Redesigning a nanobody against a DUF3887 protein

An arginine, long and positively charged, stands on a strand of the target, a DUF3887 domain-containing protein from Gammaproteobacteria. Around it lies a sheet mixing charged, polar and greasy side chains, and our nanobody binder sits against that sheet. Every structure and binding effect described here is computed rather than measured.

The target sequence: MKTRLMLLTAAIALSGCNNAMDSMPDPSPGQEKAAQVAYEDLRDGKYDEFLAQLEPKLQAEFQNNEKIMKRFSRSIPQGEYKSKTIMRKSFEENNGKPSEYKVSYEIAYPKNLVQYDVSFDQPNGSTKIRNFNIQVFGE

The starting nanobody: QVQLQESGGGLVQAGGSLRLSCAVSGIAVSLLTMYWYRQAPGKQRELVAIITILGRTAYADSAKGRFTISRDNTKNTVYLQMDNLKPEDTAVYYCNAKEFFDSYWGQGTQVTVSS

In silico complex, binder last:
């Protein structure tokens, strides 16, 4: 398969840092809360509340594709998870394009693994979610 | 440009073993959640195994106990060790990588298990 996807690496220079990953900020308290609340609202079928956490463009995408939103909702395990760990953080500033601060979580349950991906405009920026994905593996 | 290339497929007798490889270029494999899928003729593509960025693994019921996914960060490669192969394992096997909201696919490698 030919993939023409450009790898957009973080523009954070290794100027005085051990590496770019060590210098990448965690989500702000507000961003972390927004990510958690969005996950819980979707799990619980609180769709209006879930949509309210999203930037308008993403909100409209889910409103135009309600079947996809409901499929995500049904896929999320209902019990308590064992752990939630940030797997990766990335911040990209592309010339002429909106910036994007991306966070991947691994959420582990007794019988499931979940990769929960969200983005925001920038570190310490808006608490509205710009992009969203959930993939669940297991029973 | 991220590219995935599968190899290691072929014809094998039932009960035999194969090791599939997925060579990754354009990004460190340690930054990706990696998947193996398979698709038999006339069937939907099905997920077989996953290894997360943190190294946690999980398997479809059809693969448990027989298949093992692993990752070698120094060779930038993901493997699927397939043991005790059965004719129903005959399929094209695809590696797939997930980076946040982007997904990358290999071209696939054919595995044929004869009785």
């Amino acid at each position: 398969m030919k993939t023409r996807l450009m790898l957009l690496t973080a523009a954070i220079a290794l100027s005085g840092c051990n590496n770019a990953m060590d210098s990448m900020p965690d989500p702000s308290p507000g961003q972390e809360k927004a990510a958690q609340v969005a996950y819980e609202d979707l799990r619980d079928g609180k769709y209006d509340e879930f949509l309210a956490q999203l930037e308008p463009k993403l909100q409209a995408e889910f409103q135009n594709n309600e079947k996809i939103m409901k499929r995500f909702s049904r896929s999320i395990p209902q019990g308590e998870y064992k752990s939630k760990t940030i797997m990766r953080k990335s911040f990209e500033e592309n010339n002429g394009k909106p910036s994007e601060y991306k966070v991947s979580y691994e959420i582990a349950y007794p019988k499931n693994l979940v990769q929960y991906d969200v983005s925001f405009d920038q570190p310490n920026g808006s608490t509205k979610i710009r992009n969203f994905n959930i993939q669940v593996f297991g029973e | 440009q991220v590219q995935l290339q599968e190899s290691g497929g072929g014809l094998v007798q039932a009960g035999g073993s194969l090791r599939l490889s997925c060579a990754v270029s354009g990004i460190a494999v340690s930054l990706l959640t990696m998947y193996w899928y398979r698709q038999a003729p006339g069937k939907q593509r099905e997920l077989v195994a996953i290894i997360t960025i943190l190294g946690r693994t999980a398997y479809a019921d059809s693969a448990k106990g027989r298949f093992t996914i692993s990752r070698d960060n120094t060779k930038n490669t993901v493997y699927l060790q397939m043991d005790n192969l059965k004719p129903e394992d005959t399929a094209v096997y695809y590696c797939n990588a997930k980076e946040f909201f982007d997904s990358y696919w290999g071209q696939g490698t054919q595995v044929t298990v004869s009785s």

Numbering is sequential along each chain, with no antibody scheme, and the arginine is the target's R88. Each round mutates the baseline, the best design so far.

What happens if we combine A58M and F100G? The binder's A58, in CDR2, rests on target F137, while its F100, in CDR3, covers target R88, S90, K102, V103 and S104. The modelled interaction gets weaker. M58 adds target L113 and new polar contacts form elsewhere, but G100 only grazes the sheet. Losing the ring probably outweighs those gains.

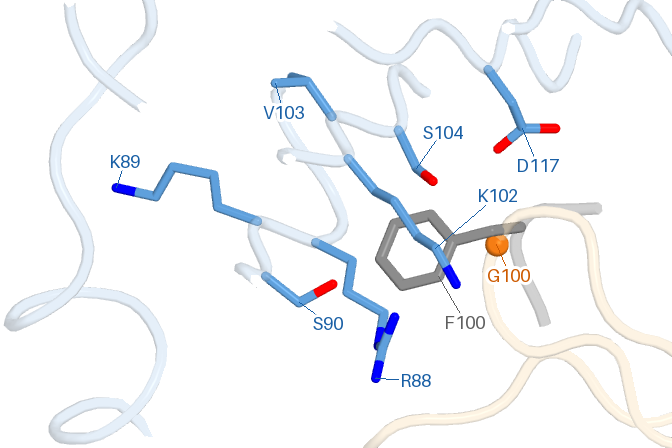
F100G near target R88, K102 and S104, with old side chains gray, new ones orange and target residues blue. In every panel, a dashed line is a polar contact in that particular model; the text goes by what most predictions agree on, which may be fewer bonds.

How about G26L with I27W, in CDR1? G26 has no lasting contact, and I27 just brushes target R88. This variant scores below the baseline. L26 stays out of contact and W27 settles against R88, so the contacts do not explain the decline.

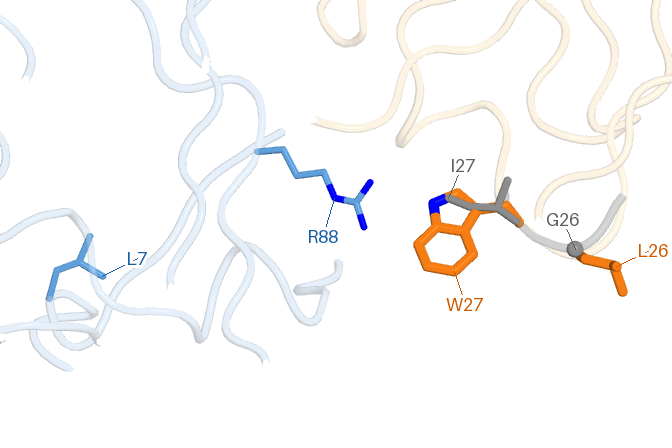
G26L and I27W with target L7 and R88.

Does A58F alone change anything, putting a ring where alanine meets target F137? The predicted binding is about the same. F58 reaches target L113 and G138 as well, but the binder's framework L47 loses F137, perhaps an even trade. We keep alanine.

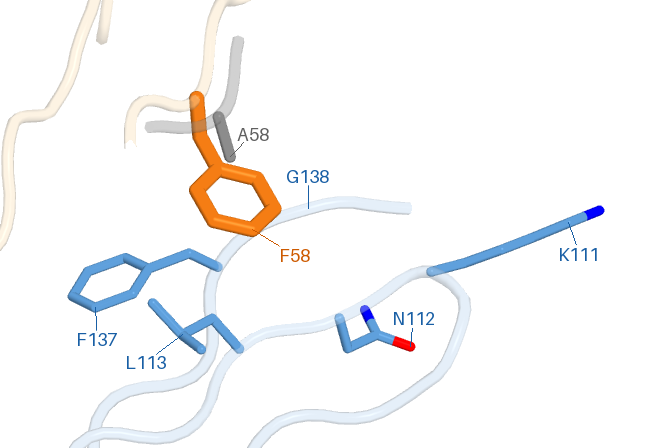
A58F beside target L113, F137 and G138.

Suppose we pair I53V, where CDR2 leans on target M87, with F100A, at the ring spanning target R88 to S104? The result is expected to be a far weaker binder. V53 keeps M87, but A100 touches only target D117, the pose shifts, and the binder's E99 loses its salt bridge to R88. The missing ring is again the likely cause, though why this pair fares worse than the glycine variant is unclear.

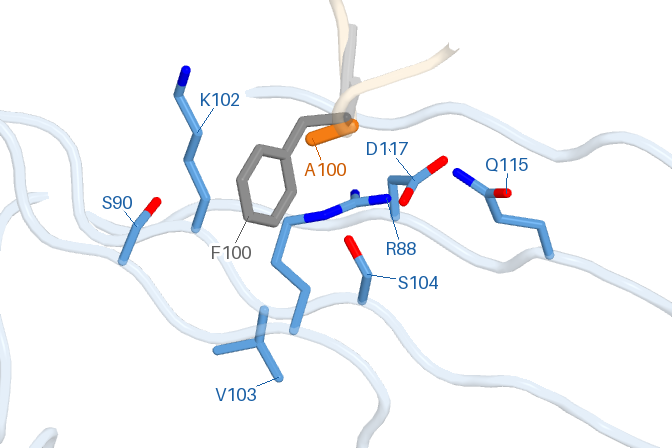
F100A with target R88, S104 and D117.

What of F101S with Y104R, both in CDR3? F101 lies against target K102, D117, V118, S119, N131, F132 and N133, whereas Y104 hardly reaches target L7. The pair scores far below the baseline, and the model cannot place the binder reliably. F101 has much more contact to lose, making it the main suspect.

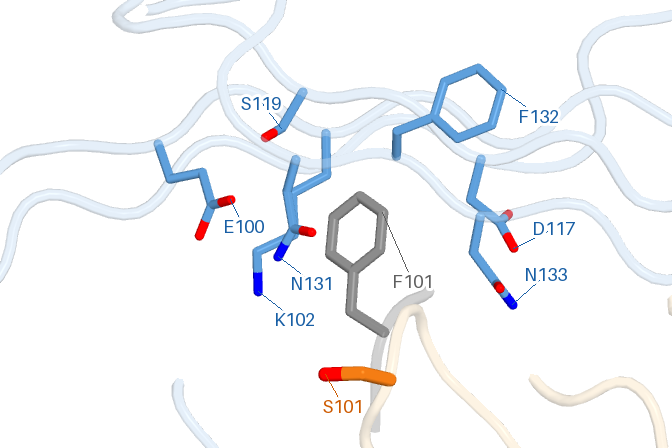
F101S, laid onto the earlier pose, near target K102, D117 and N131.

Could a charge serve at position 100? F100E replaces the ring beside target R88 and K102, and I50V trims a CDR2 contact with target F137. The modelled interaction gets much weaker, with no dependable pose. Positive neighbours may offer glutamate too little to replace a broad ring, though I50V could contribute.

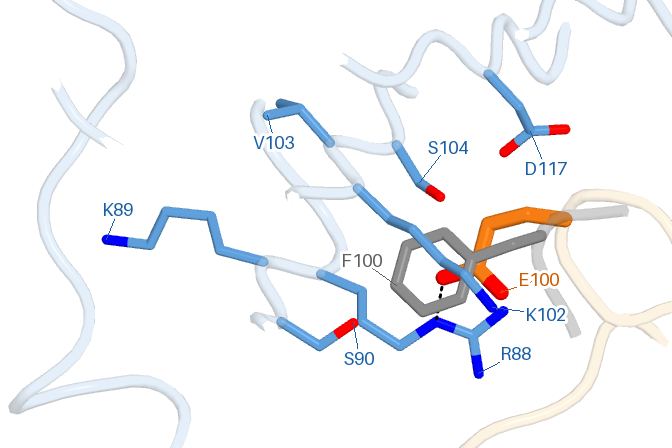
F100E among target R88, K102 and S104.

Now take A58N, at the contact with target F137, and F101I, at the patch around target D117 and N131: what follows? We get a design expected to be a much weaker binder, and its placement is uncertain. Isoleucine is greasy but branched, so flat shape may matter, although the asparagine is not tested separately.

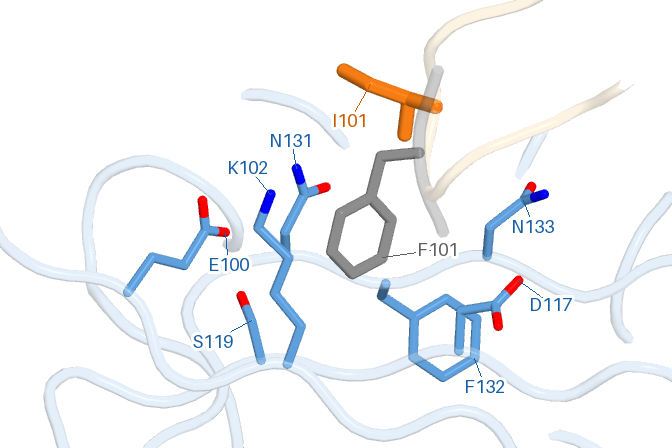
F101I, laid onto the earlier pose, near target D117, N131 and F132.

What if I27W, at the glancing contact with target R88, accompanies R56L? The binder's R56, in CDR2, lies against target L113 and E106 and forms a salt bridge with the latter. This scores far below the baseline, and no trustworthy pose emerges. Leucine cannot hydrogen-bond to E106, a plausible cost, but W27 has already appeared in a losing pair.

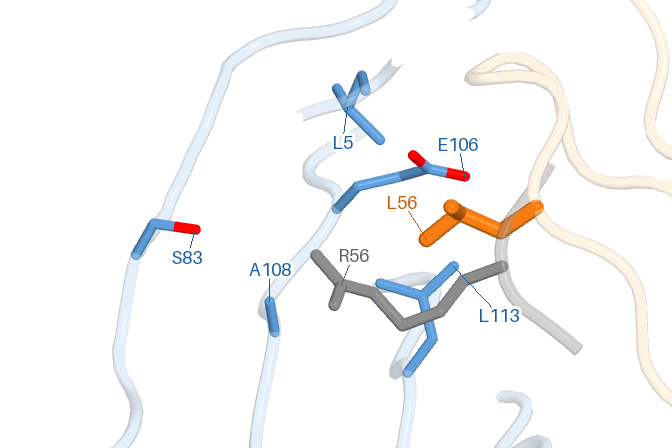
R56L near target E106 and L113.

And R56T alone, at that same salt bridge? The modelled interaction gets stronger, and this becomes the baseline. The pose shifts, and T56 hydrogen-bonds to target E106 while keeping against L113. A short polar side chain seems to satisfy the acid without the cost of pinning down a flexible arginine.

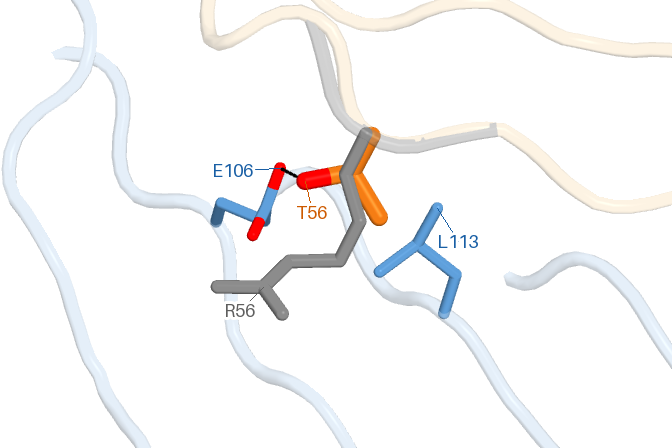
R56T with target E106 and L113, the old binder laid onto the new pose.

How do two phenylalanines fare, I27F on the fringe of target R88 and T56F at the hydrogen bond to target E106? They score far below the baseline, leaving the pose unresolved. Removing the acid's polar partner may be the trouble, but position 27 again changes alongside it.

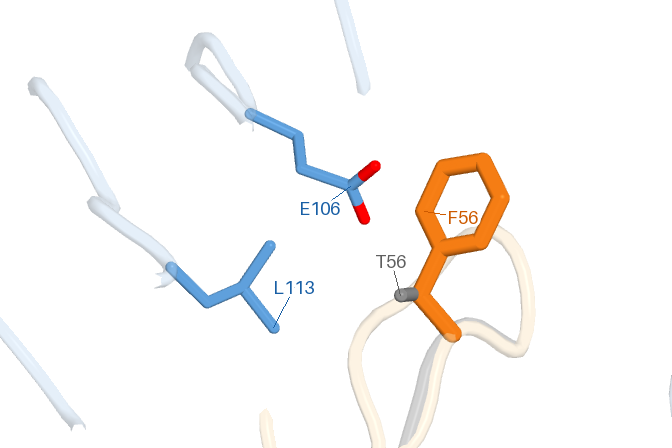
T56F, laid onto the earlier pose, beside target E106 and L113.

Next, what do L54I and F101W do? The binder's L54, in CDR2, touches target T85, M87 and E106, and F101 still occupies its broad patch. The variant is expected to be a far weaker binder. I54 keeps its partners, while W101 loses target F132 and N133. Despite new contacts with target Q135 elsewhere, the larger ring probably fits poorly.

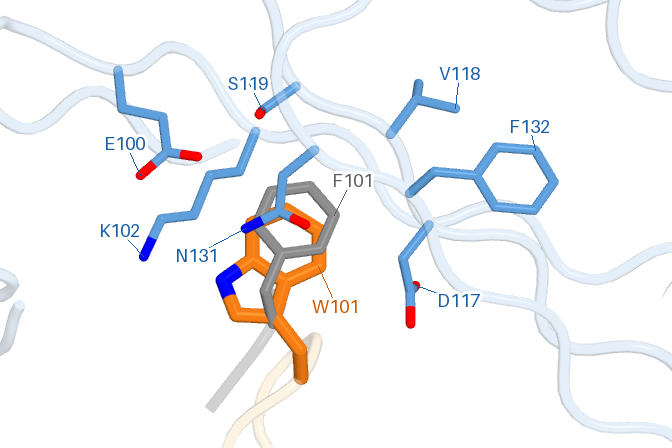
F101W with target K102, D117, N131 and F132.

Since F101 touches the acidic target D117, what would F101R do by itself? The modelled interaction gets much weaker. In a shifted pose, R101 forms a salt bridge with target E61 and hydrogen-bonds to N131 and the F132 backbone, while the binder's F100 slips off target R88 and S90. These polar bonds apparently cannot replace the ring's fit.

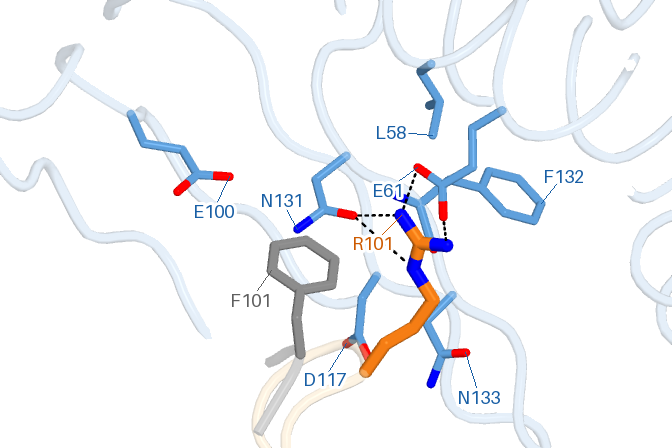
F101R near target E61, N131 and F132.

What about T33N in CDR1, where threonine hydrogen-bonds to target Q115? It scores about level with the baseline and is not kept. The pose moves, N33 nestles against target M87 and Q115, and the binder's Y35 takes over the hydrogen bond, which may explain the tie. Its K98 also pairs with target D117.

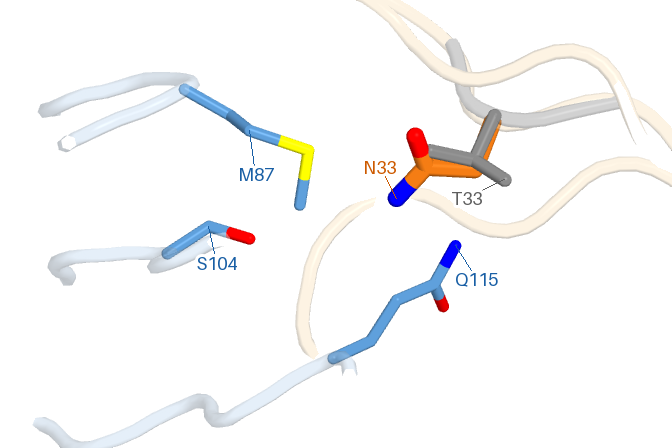
T33N with target M87 and Q115, the old binder laid onto the new pose.

Where do L31S and T56R lead? In CDR1, L31 holds target R88 by side-chain packing and a backbone hydrogen bond, while T56 bonds to target E106. The pair scores far below the baseline. S31 retains only the backbone bond, and R56 restores its salt bridge. Undoing the threonine gain presumably hurts, and the lost packing may add to it.

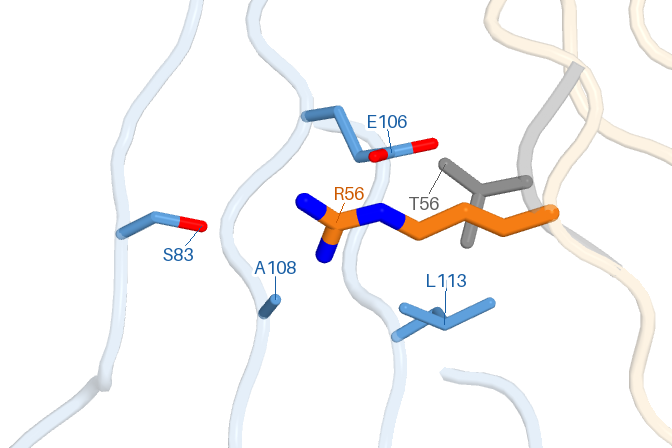
T56R beside target E106 and L113.

Consider L31D, again at target R88, with K98R, where a CDR3 lysine skims target Q115 and Q135. Which way does it go? This design is expected to be a stronger binder, and both mutations carry forward. D31 keeps the backbone bond and packing and adds a salt bridge to R88, while R98 presses against Q115. Matching the arginine's charge is an appealing explanation, but either mutation could be responsible.

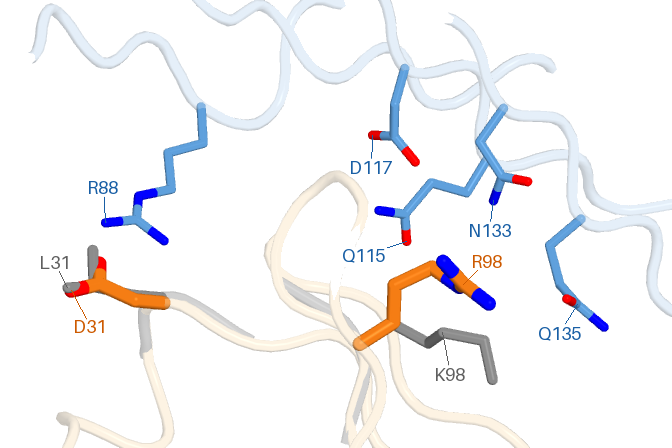
L31D and K98R with target R88, Q115 and Q135.

What happens when T33N, at the bond to target Q115, is joined by T52S? The binder's T52, in CDR2, hydrogen-bonds to target E106 and touches L113. The modelled interaction gets stronger, and we keep both. S52 holds E106 but releases L113, N33 meets target M87 and Q115, and the binder's Y35 bonds to Q115 and lies against target F137. The smaller serine may let these neighbours settle, though T33N's earlier tie came on a different baseline, so the credit stays shared.

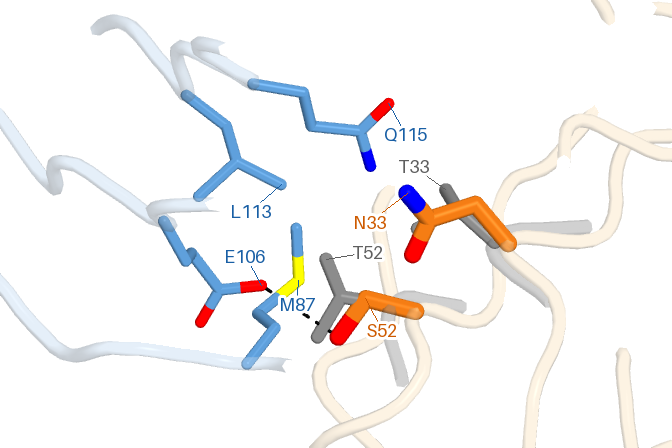
T33N and T52S with target M87, E106, L113 and Q115.

That design is the overall best. It carries L31D, T33N, T52S, R56T and K98R and scores far above the start, with a confidently predicted interface.

The final nanobody: QVQLQESGGGLVQAGGSLRLSCAVSGIAVSDLNMYWYRQAPGKQRELVAIISILGTTAYADSAKGRFTISRDNTKNTVYLQMDNLKPEDTAVYYCNAREFFDSYWGQGTQVTVSS

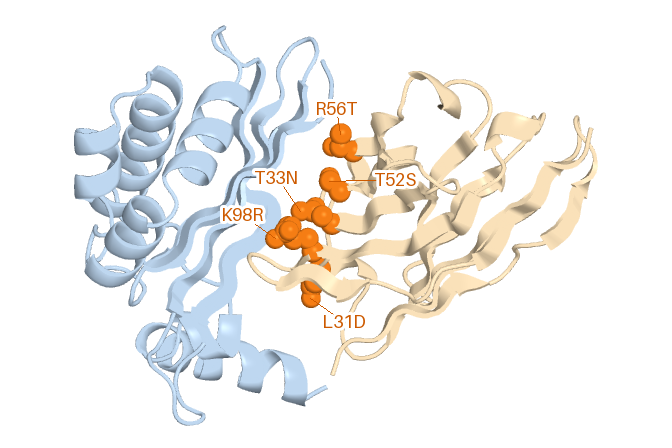
The final complex, target pale blue and binder pale orange, with changed side chains as orange spheres.

So what does this target want? The predictions favor phenylalanines at binder positions 100 and 101, spread across the sheet from target R88 to N133. They favor acids at 31 and 99 beside target R88, although D31 arrives only with R98 and its salt bridge is not evident in the final model. Target E106 suits small hydroxyl side chains at 52 and 56, while Q115 and Q135 are met by the binder's N33, Y35 and R98. Greasy side chains at 53 and 54 cover target M87, and those at 47 and 50 cover F137.

The predictions argue against replacing either phenylalanine, whether with something smaller, larger or charged, and against arginine at 56. Large hydrophobic residues at 27 and 56 also look unpromising, though they appear only in pairs. Throughout, a new salt bridge or an extra contact is no guarantee of stronger predicted binding.